Substitutions in a nanobody against a Paenibacillus helix-turn-helix protein

The nanobody covered a mostly helical surface of its target, a sigma factor-like helix-turn-helix DNA-binding protein from Paenibacillus, where acidic side chains lay beside hydrophobic ones. All structures and binding outcomes described here were computed, not measured.

Target sequence: MHSAINSAGLTDRQTEAIAWVYGVDLTQERAAAIMGVLRQTVAKLADEAVDKIAAVYQRWDYGEVTCEYSETSQQAA

Starting nanobody: QVQLVESGGRLVQTGGSLRLSCAASGDTSGIVIMGWFRQAPGKEREFVAAISWSSGNTYYADSVAGRFTISRDNAKNTVALQMNSLKPEDTAIYYCAAVVWLSDGRLAPYWGQGTQVTVSS

Structure prediction before any mutation:
Amino acid sequence: MHSAINSAGLTDRQTEAIAWVYGVDLTQERAAAIMGVLRQTVAKLADEAVDKIAAVYQRWDYGEVTCEYSETSQQAA
Amino acid sequence: QVQLVESGGRLVQTGGSLRLSCAASGDTSGIVIMGWFRQAPGKEREFVAAISWSSGNTYYADSVAGRFTISRDNAKNTVALQMNSLKPEDTAIYYCAAVVWLSDGRLAPYWGQGTQVTVSS
């Protein structure tokens, strides 16, 4: 979802890494060649992006809004 | 859904120049990266150039660096590839590609139909 990207707070490099690896389904080595970085840098960027996105989905699992501390919280999930 | 339409491929002589264009239409609000891949007969599709929508960073395959330039056109959802100093080994079908965040949270690639570039000796 477009809102999930905005909520996760990904850096440009994190976004680019997951676009290559998960979007185009390139290997980390090929993504690294494109981005001009080491493979392990792509791996780190992708892992960081996944962690940030997962944190957003966790909050969505507990409620209808993206805010963990909603003032009108629904039943605690 | 995103549709990509390439244009500009044709026959040119070695040393010549050519400009390719790709227009994205449909639900384009989630575009992350747009760019170009190419496939020559009997070869695997290979990366050529890309531009990030958020950062504006550009990326080039080593084989085209310094000869090709990717840019966004004023129409935001259009990219162009300026190809200079063309060589016979640049002969290929050039495919526009976009990576898009979909509204259901997936990252998905979209590909154009391709435009043929032929560089004669």
């Amino acid at each position: 979802m477009h809102s999930a990207i905005n909520s996760a707070g990904l850096t440009d490099r994190q976004t680019e890494a997951i676009a290559w690896v998960y979007g185009v389904d390139l290997t980390q080595e090929r993504a690294a060649a494109i981005m001009g970085v080491l493979r392990q840098t792509v791996a780190k960027l992708a892992d960081e992006a996944v962690d940030k996105i997962a944190a957003v989905y966790q909050r969505w699992d507990y409620g209808e809004v993206t805010c963990e501390y909603s003032e009108t919280s629904q039943q605690a999930a | 859904q995103v549709q990509l339409v390439e244009s500009g491929g044709r026959l040119v002589q070695t040393g010549g120049s050519l400009r390719l264009s790709c227009a994205a239409s449909g639900d384009t609000s989630g575009i992350v990266i747009m760019g170009w891949f190419r496939q020559a007969p009997g070869k695997e599709r290979e990366f050529v150039a890309a531009i990030s929508w958020s950062s504006g960073n550009t990326y080039y395959a080593d084989s085209v660096a310094g000869r090709f330039t990717i840019s966004r056109d004023n129409a935001k959802n259009t990219v162009a590839l300026q190809m200079n100093s063309l060589k016979p080994e640049d002969t290929a079908i050039y495919y526009c590609a976009a990576v898009v965040w979909l509204s259901d949270g997936r990252l998905a690639p979209y590909w154009g139909q391709g435009t043929q570039v032929t560089v004669s000796s």

Residues are numbered sequentially along each chain, not by an antibody scheme. Initially, the binder's CDR2 loop faced target D12 and E16, its CDR1 and framework met target W20, and its CDR3 lay across target I5, I18, A19, G23 and I53. Every substitution was made in the binder, and the starting design was the first running best.

1. The first mutant combined I33L in CDR1 with S52A and S54G in CDR2. I33 had touched target E16, A19 and W20, while S52 and S54 hydrogen-bonded to target E16 and D12, respectively. The combination improved predicted affinity and became the running best. L33 kept target A19 and W20, A52 rested against target E16, and G54 only grazed target D12. The two serine hydrogen bonds were apparently dispensable, though the contacts did not explain the gain.

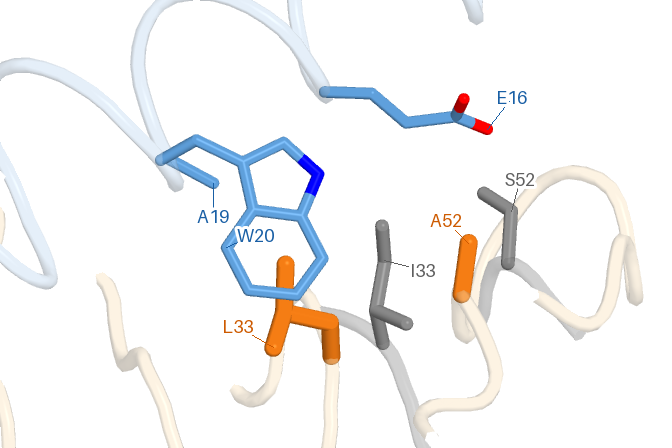
I33L and S52A beside target E16, A19 and W20, with old side chains gray, new ones orange and target residues blue. Dashes in these pictures mark polar contacts in a single prediction; the discussion ignores those that don't recur across predictions.

2. V32Y changed a CDR1 residue lying against target T15, and G105V a CDR3 residue with no steady contact. The pair was strongly affinity-reducing in the model and was discarded. Y32 touched target T15 and A19, and V105 reached target I53, but the binder shifted and its L33, A52 and S55 each lost a contact. The added bulk may have displaced it.

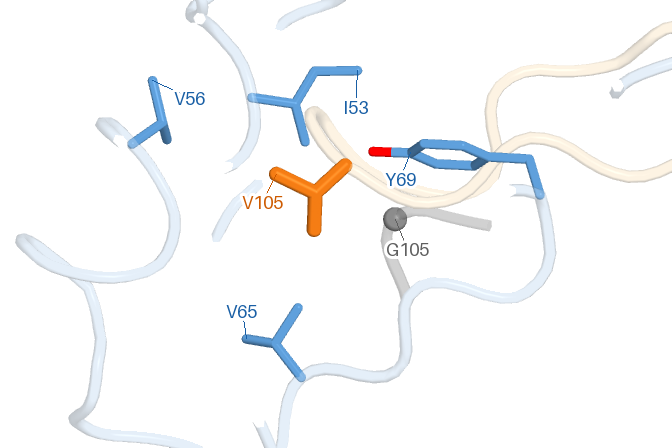
G105V with target I53, V56, V65 and Y69.

3. G30Y, Y59I and L107W altered all three CDRs. G30 had no steady partner, Y59 hydrogen-bonded to target E16 and lay against target I34 and M35, and L107 touched target I18. Predicted affinity came out far behind the running best. The mutant could not be placed reliably on the target, so any cause, such as the lost tyrosine or crowding by tryptophan, remained conjecture.

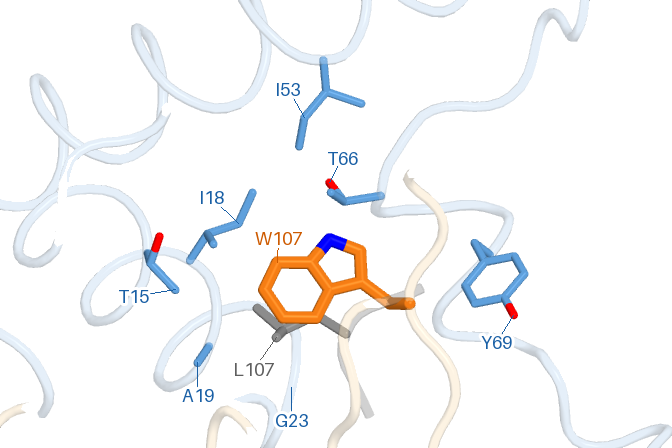
L107W with target residues including I18, A19, G23 and Y69.

4. T58I in CDR2 was paired with D104W in CDR3. T58 had made no lasting contact, and D104 only brushed target H2. The pair produced tighter predicted binding and was carried forward. I58 still had no steady partner, but W104 lay against target Y62 and made a backbone hydrogen bond to target Y57. Binder G105 and L107 gained backbone bonds to target Y69, while binder S103 lost one to target H2. A better-seated CDR3 was a plausible reason, although neither substitution was tested alone.

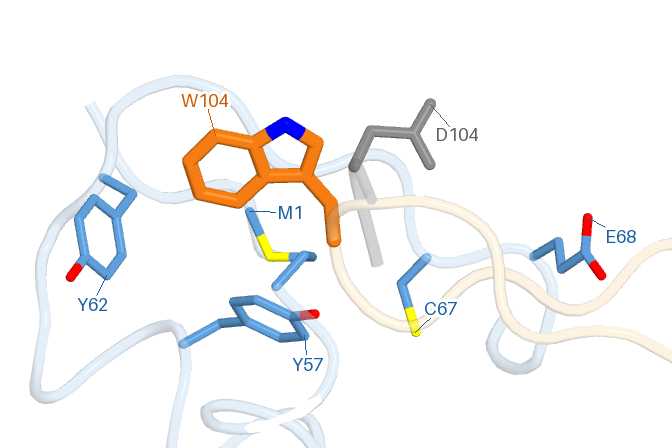
D104W with target M1, Y57, Y62, C67 and E68.

5. W104D and P109R both fell in CDR3, where W104 had engaged target Y57 and Y62, and P109 had rested on target G23. Computed affinity decreased relative to the running best. In a shifted pose, R109 hydrogen-bonded to the backbone of target G23, V24 and E68, and D104 made a backbone bond to target R59. However, binder W101 lost target L10, and binder G105 lost its bonds to target Y57 and Y69. Those losses may have outweighed the new bonds.

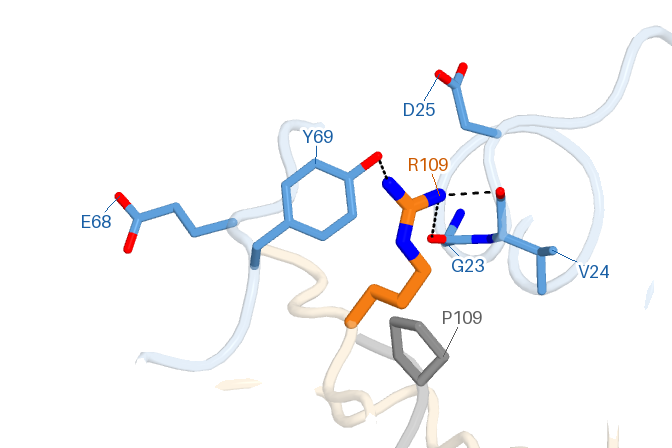
P109R with target G23, V24, D25, E68 and Y69.

6. S55N accompanied W104S. In CDR2, S55 had touched target D12 and hydrogen-bonded to target E16, while W104 met target Y57 and Y62. The mutant greatly weakened predicted affinity. N55 preserved the serine's contacts, but S104 found no steady partner, and CDR3 lost its backbone bonds to target Y69. This pointed to removal of the tryptophan as the likelier cause.

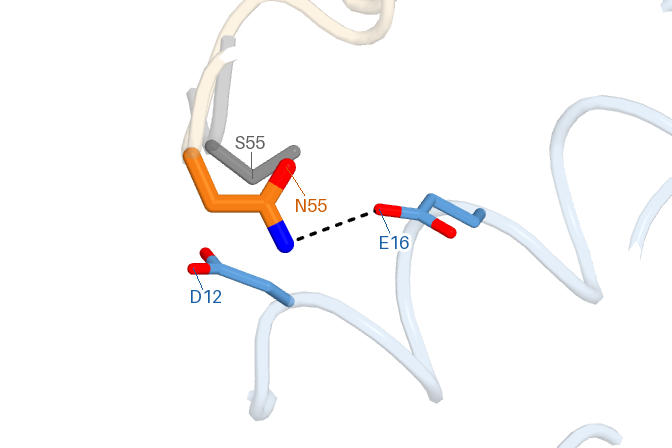
S55N beside target D12 and E16.

7. Y59N, R106T and L107P came together. Y59 had contacted target E16, W20, I34 and M35. In CDR3, R106 formed a salt bridge with target E68, and L107 touched target I18 and Y69, with a backbone bond to the latter. The change was predicted to be sharply affinity-reducing, and no dependable complex emerged. Asparagine lacks tyrosine's reach, threonine its predecessor's charge, and proline a backbone NH, so any of them could have contributed.

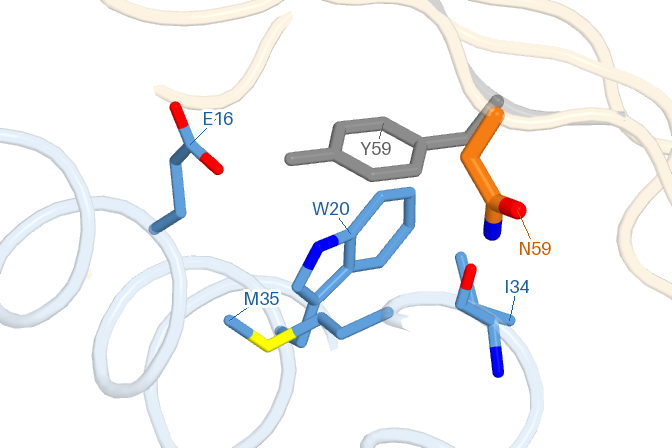
Y59N laid onto the earlier design's pose, with target E16, W20, I34 and M35.

8. This mutant carried L33M, I58P and W104D. L33 had leaned on target W20, I58 had no regular contact, and W104 met target Y57 and Y62. Its modelled affinity fell far behind the running best. M33 kept target W20 and added E16, but D104 hardly reached target Y57, and binder G105 lost its backbone bonds. A loosened CDR3 probably contributed, and proline may also have strained the CDR2 backbone.

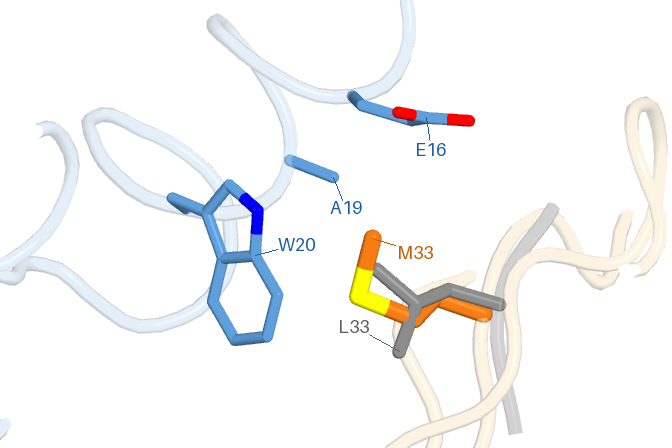
L33M beside target E16, A19 and W20.

9. L33Q, Y59D and L107D introduced polar side chains. L33 had touched target W20, Y59 had spanned target E16, W20, I34 and M35, and L107 had met target I18 and Y69. The result was much weaker predicted binding, with no trustworthy placement of the binder. Stripping away hydrophobic surface while adding negative charge near target E16 and E68 was a likely explanation.

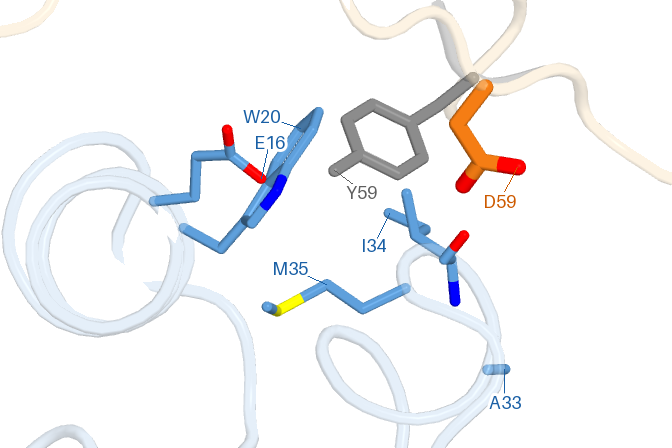
Y59D laid onto the earlier design's pose, with target E16, W20, A33, I34 and M35.

10. G54Y joined W104M and R106L. G54 had skimmed target D12, W104 had engaged target Y57 and Y62, and R106 had paired with target E68. Predicted affinity dropped relative to the running best. Y54 merely brushed target H2, whereas M104 nestled among target A4, A8, I53, Y57 and W60. The salt bridge disappeared, and binder V32, W101 and G105 each lost a contact. Methionine's broader packing apparently did not compensate.

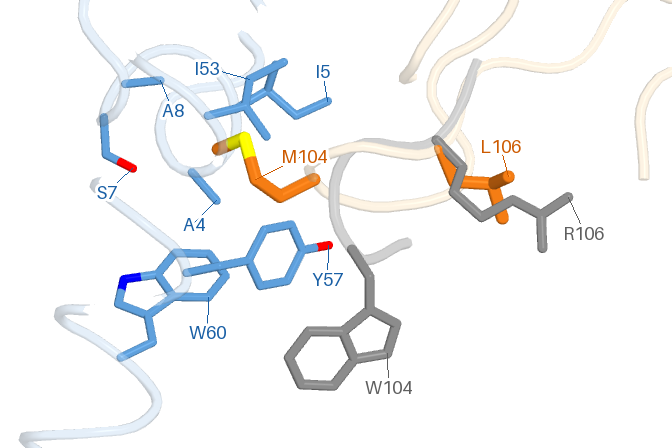
W104M and R106L with target residues including A4, A8, I53, Y57 and W60.

11. Y59V and W101L exchanged two aromatic residues for aliphatic ones. Y59 had bridged target E16 and the W20, I34 and M35 patch, while W101 in CDR3 sat among target I5, L10, I18 and I53. The pair severely weakened computed affinity. The binder's position was too uncertain to read contacts from, but the smaller side chains probably left hydrophobic surface uncovered.

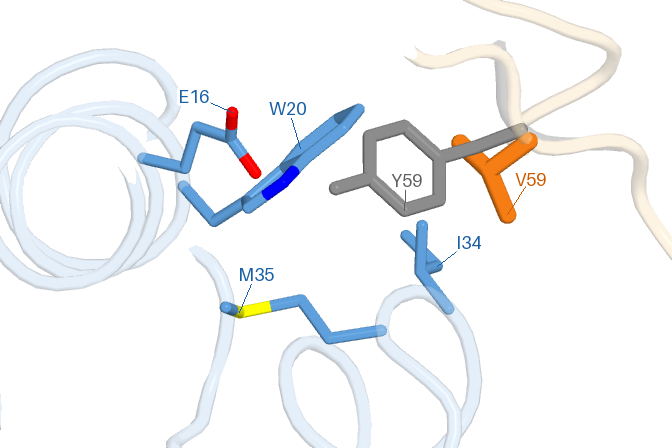
Y59V laid onto the earlier design's pose, with target E16, W20, I34 and M35.

12. V32L was combined with L107R. V32 had touched target T15, and L107 had lain against target I18 and Y69. In the model this was a heavily affinity-reducing change, and it gave no reliable binding pose. A charged arginine would plausibly suit the hydrophobic surface at target I18 poorly, though the larger residue at binder position 32 could also have mattered.

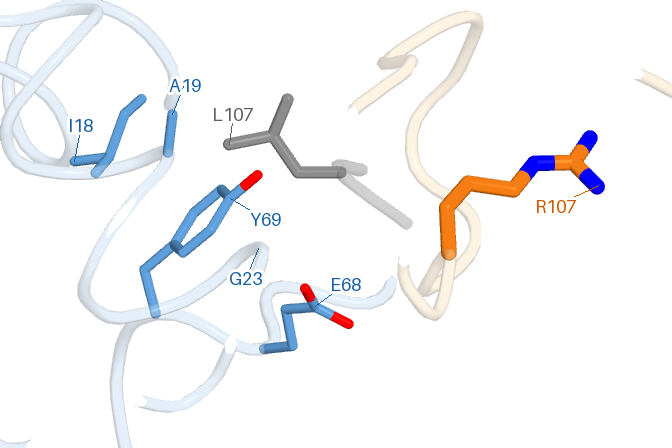
L107R laid onto the earlier design's pose, with target I18, A19, G23, E68 and Y69.

13. Y59E came with V99A. Y59 had hydrogen-bonded to target E16 and covered the neighboring hydrophobic patch, and V99 in CDR3 had rested on target A19 and G23. Expected affinity came out far behind the running best, and the complex could not be modelled with confidence. Glutamate may have repelled target E16, while alanine may have been too short to reach two such small target residues.

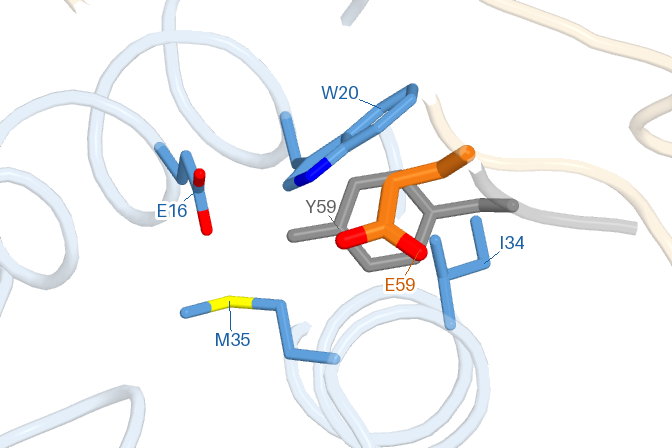
Y59E with target E16, W20, I34 and M35.

14. N57F in CDR2 was paired with G105V. Binder N57 had only grazed target E16, while G105 made backbone hydrogen bonds to target Y57 and Y69. The mutant produced weaker predicted binding. F57 found no steady partner. V105 touched target I53 but lacked the glycine's bonds, and binder W101 lost target L10 and I53. Valine may have competed for space that this tryptophan had used.

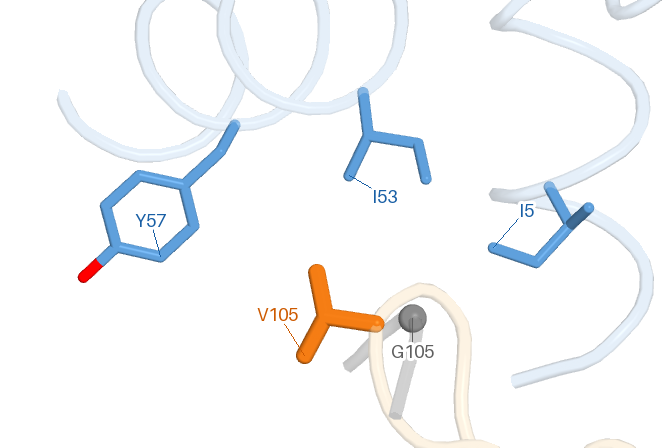
G105V with target I5, I53 and Y57.

15. S103P and P109R altered CDR3, where S103 had brushed target M1 and P109 had rested on target G23. Predicted affinity increased relative to the running best, and both substitutions were kept. P103 remained peripheral, while R109 lay against target G23 and V24 and hydrogen-bonded to the V24 backbone. The pose shifted: binder N57 bonded to target E16 and binder L107 reached target G23, although binder W104 lost target Y62 and its bond to target Y57. Arginine suits exposed backbone carbonyls, but mutant 5 also carried it, so any benefit seemed to depend on the rest of the loop.

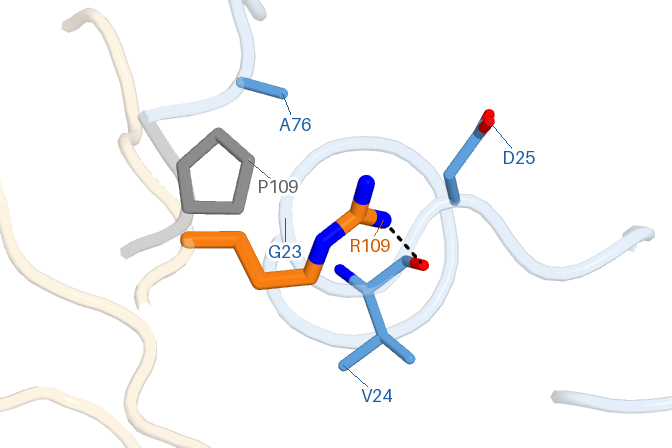
P109R with target G23, V24, D25 and A76.

16. Y59W and V99L enlarged two interface residues. Y59 had contacted target E16, W20, I34 and M35, and V99 had covered target A19 and G23. The pair greatly weakened modelled affinity, leaving no credible pose to inspect. Both substitutions preserved the broad chemical class, which suggested that exact shape, or the tyrosine hydroxyl, mattered at one or both sites.

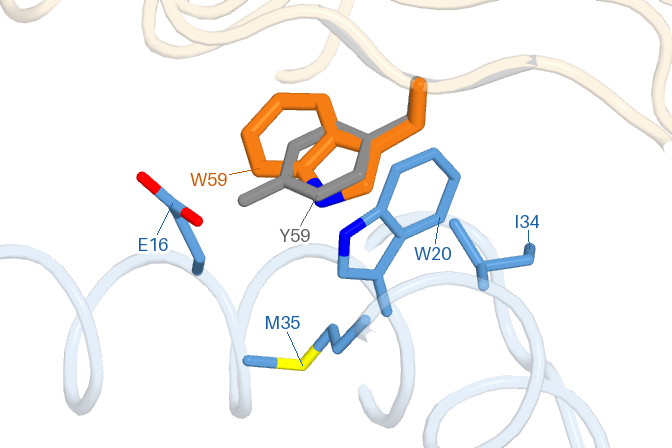
Y59W laid onto the earlier design's pose, with target E16, W20, I34 and M35.

17. S29A in CDR1 accompanied W101F. S29 had scarcely met target H2, whereas W101 contacted target I5, L10, I18 and I53. The change was computed to be affinity-reducing. The binder shifted, A29 had no steady contact, and F101 retained only target I5 and I18. The smaller ring probably could not span the patch that the indole had covered.

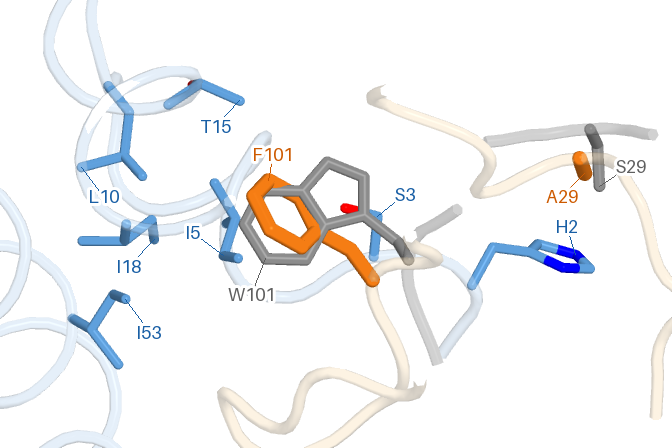
W101F and S29A with target residues including H2, I5, L10, I18 and I53.

18. G105N, L107I and Y110K all lay in CDR3. G105 had lightly touched target I5, I53 and Y57, L107 had met target I18 and G23, and Y110 had leaned on target A77. Predicted affinity came out far behind the running best. In a shifted pose, N105 grazed target S7 and I53, I107 kept only target I18, K110 had no steady partner, and binder W104 lost target Y57. The loop seemed to fit less closely, though no single substitution could be blamed.

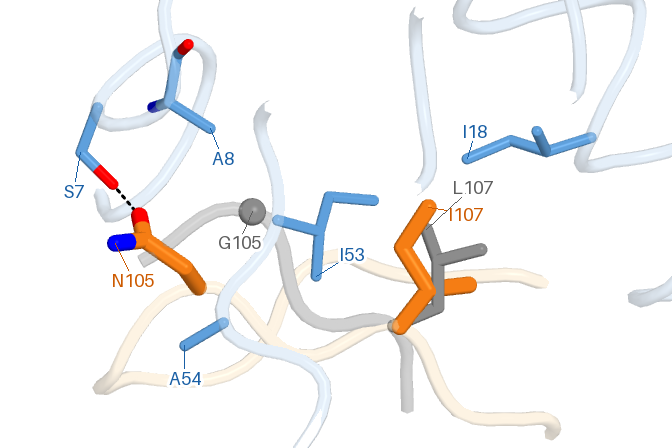
L107I and G105N, with the old binder laid onto the new pose, beside target S7, A8, I18, I53 and A54.

The best design overall was mutant 15, which carried I33L, S52A, S54G, T58I, S103P, D104W and P109R. Its predicted binding was far better than that of the starting nanobody, and its interface was modelled with confidence.

Final nanobody: QVQLVESGGRLVQTGGSLRLSCAASGDTSGIVLMGWFRQAPGKEREFVAAIAWGSGNIYYADSVAGRFTISRDNAKNTVALQMNSLKPEDTAIYYCAAVVWLPWGRLARYWGQGTQVTVSS

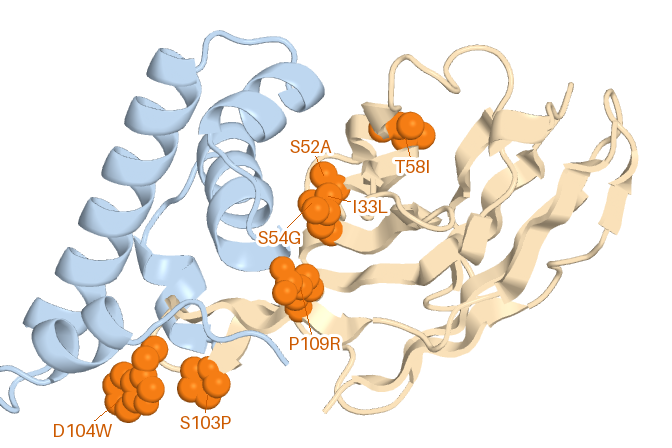
The whole final complex, with the target pale blue, the binder pale orange and the side chains that differ from the start as orange spheres.

Because every mutant combined substitutions, the preferences at single positions were inferences. The predictions favored two aromatic anchors on the binder: Y59, which offered a hydrogen bond to target E16 and a ring to target W20, I34 and M35, and W101, which spanned target I5, L10, I18 and I53. Around them, they favored hydrophobic binder residues, with L33, F47 and A50 against target W20, V99 over target A19 and G23, and L107 on target I18. Neutral hydrogen-bonding side chains, binder S55 and N57, suited target E16, while positions 52 and 54 could be small and lack a hydroxyl. In CDR3, the favored combination was tryptophan at 104, glycine at 105 and, alongside P103, an arginine at 109 reaching the backbone of target V24.

The predictions disfavored every mutant that replaced binder Y59 or L107, shrank W101 or W104, resized V99 or gave G105 a side chain. They argued against placing charge on the hydrophobic patches, and against adding contacts at the expense of the aromatic anchors.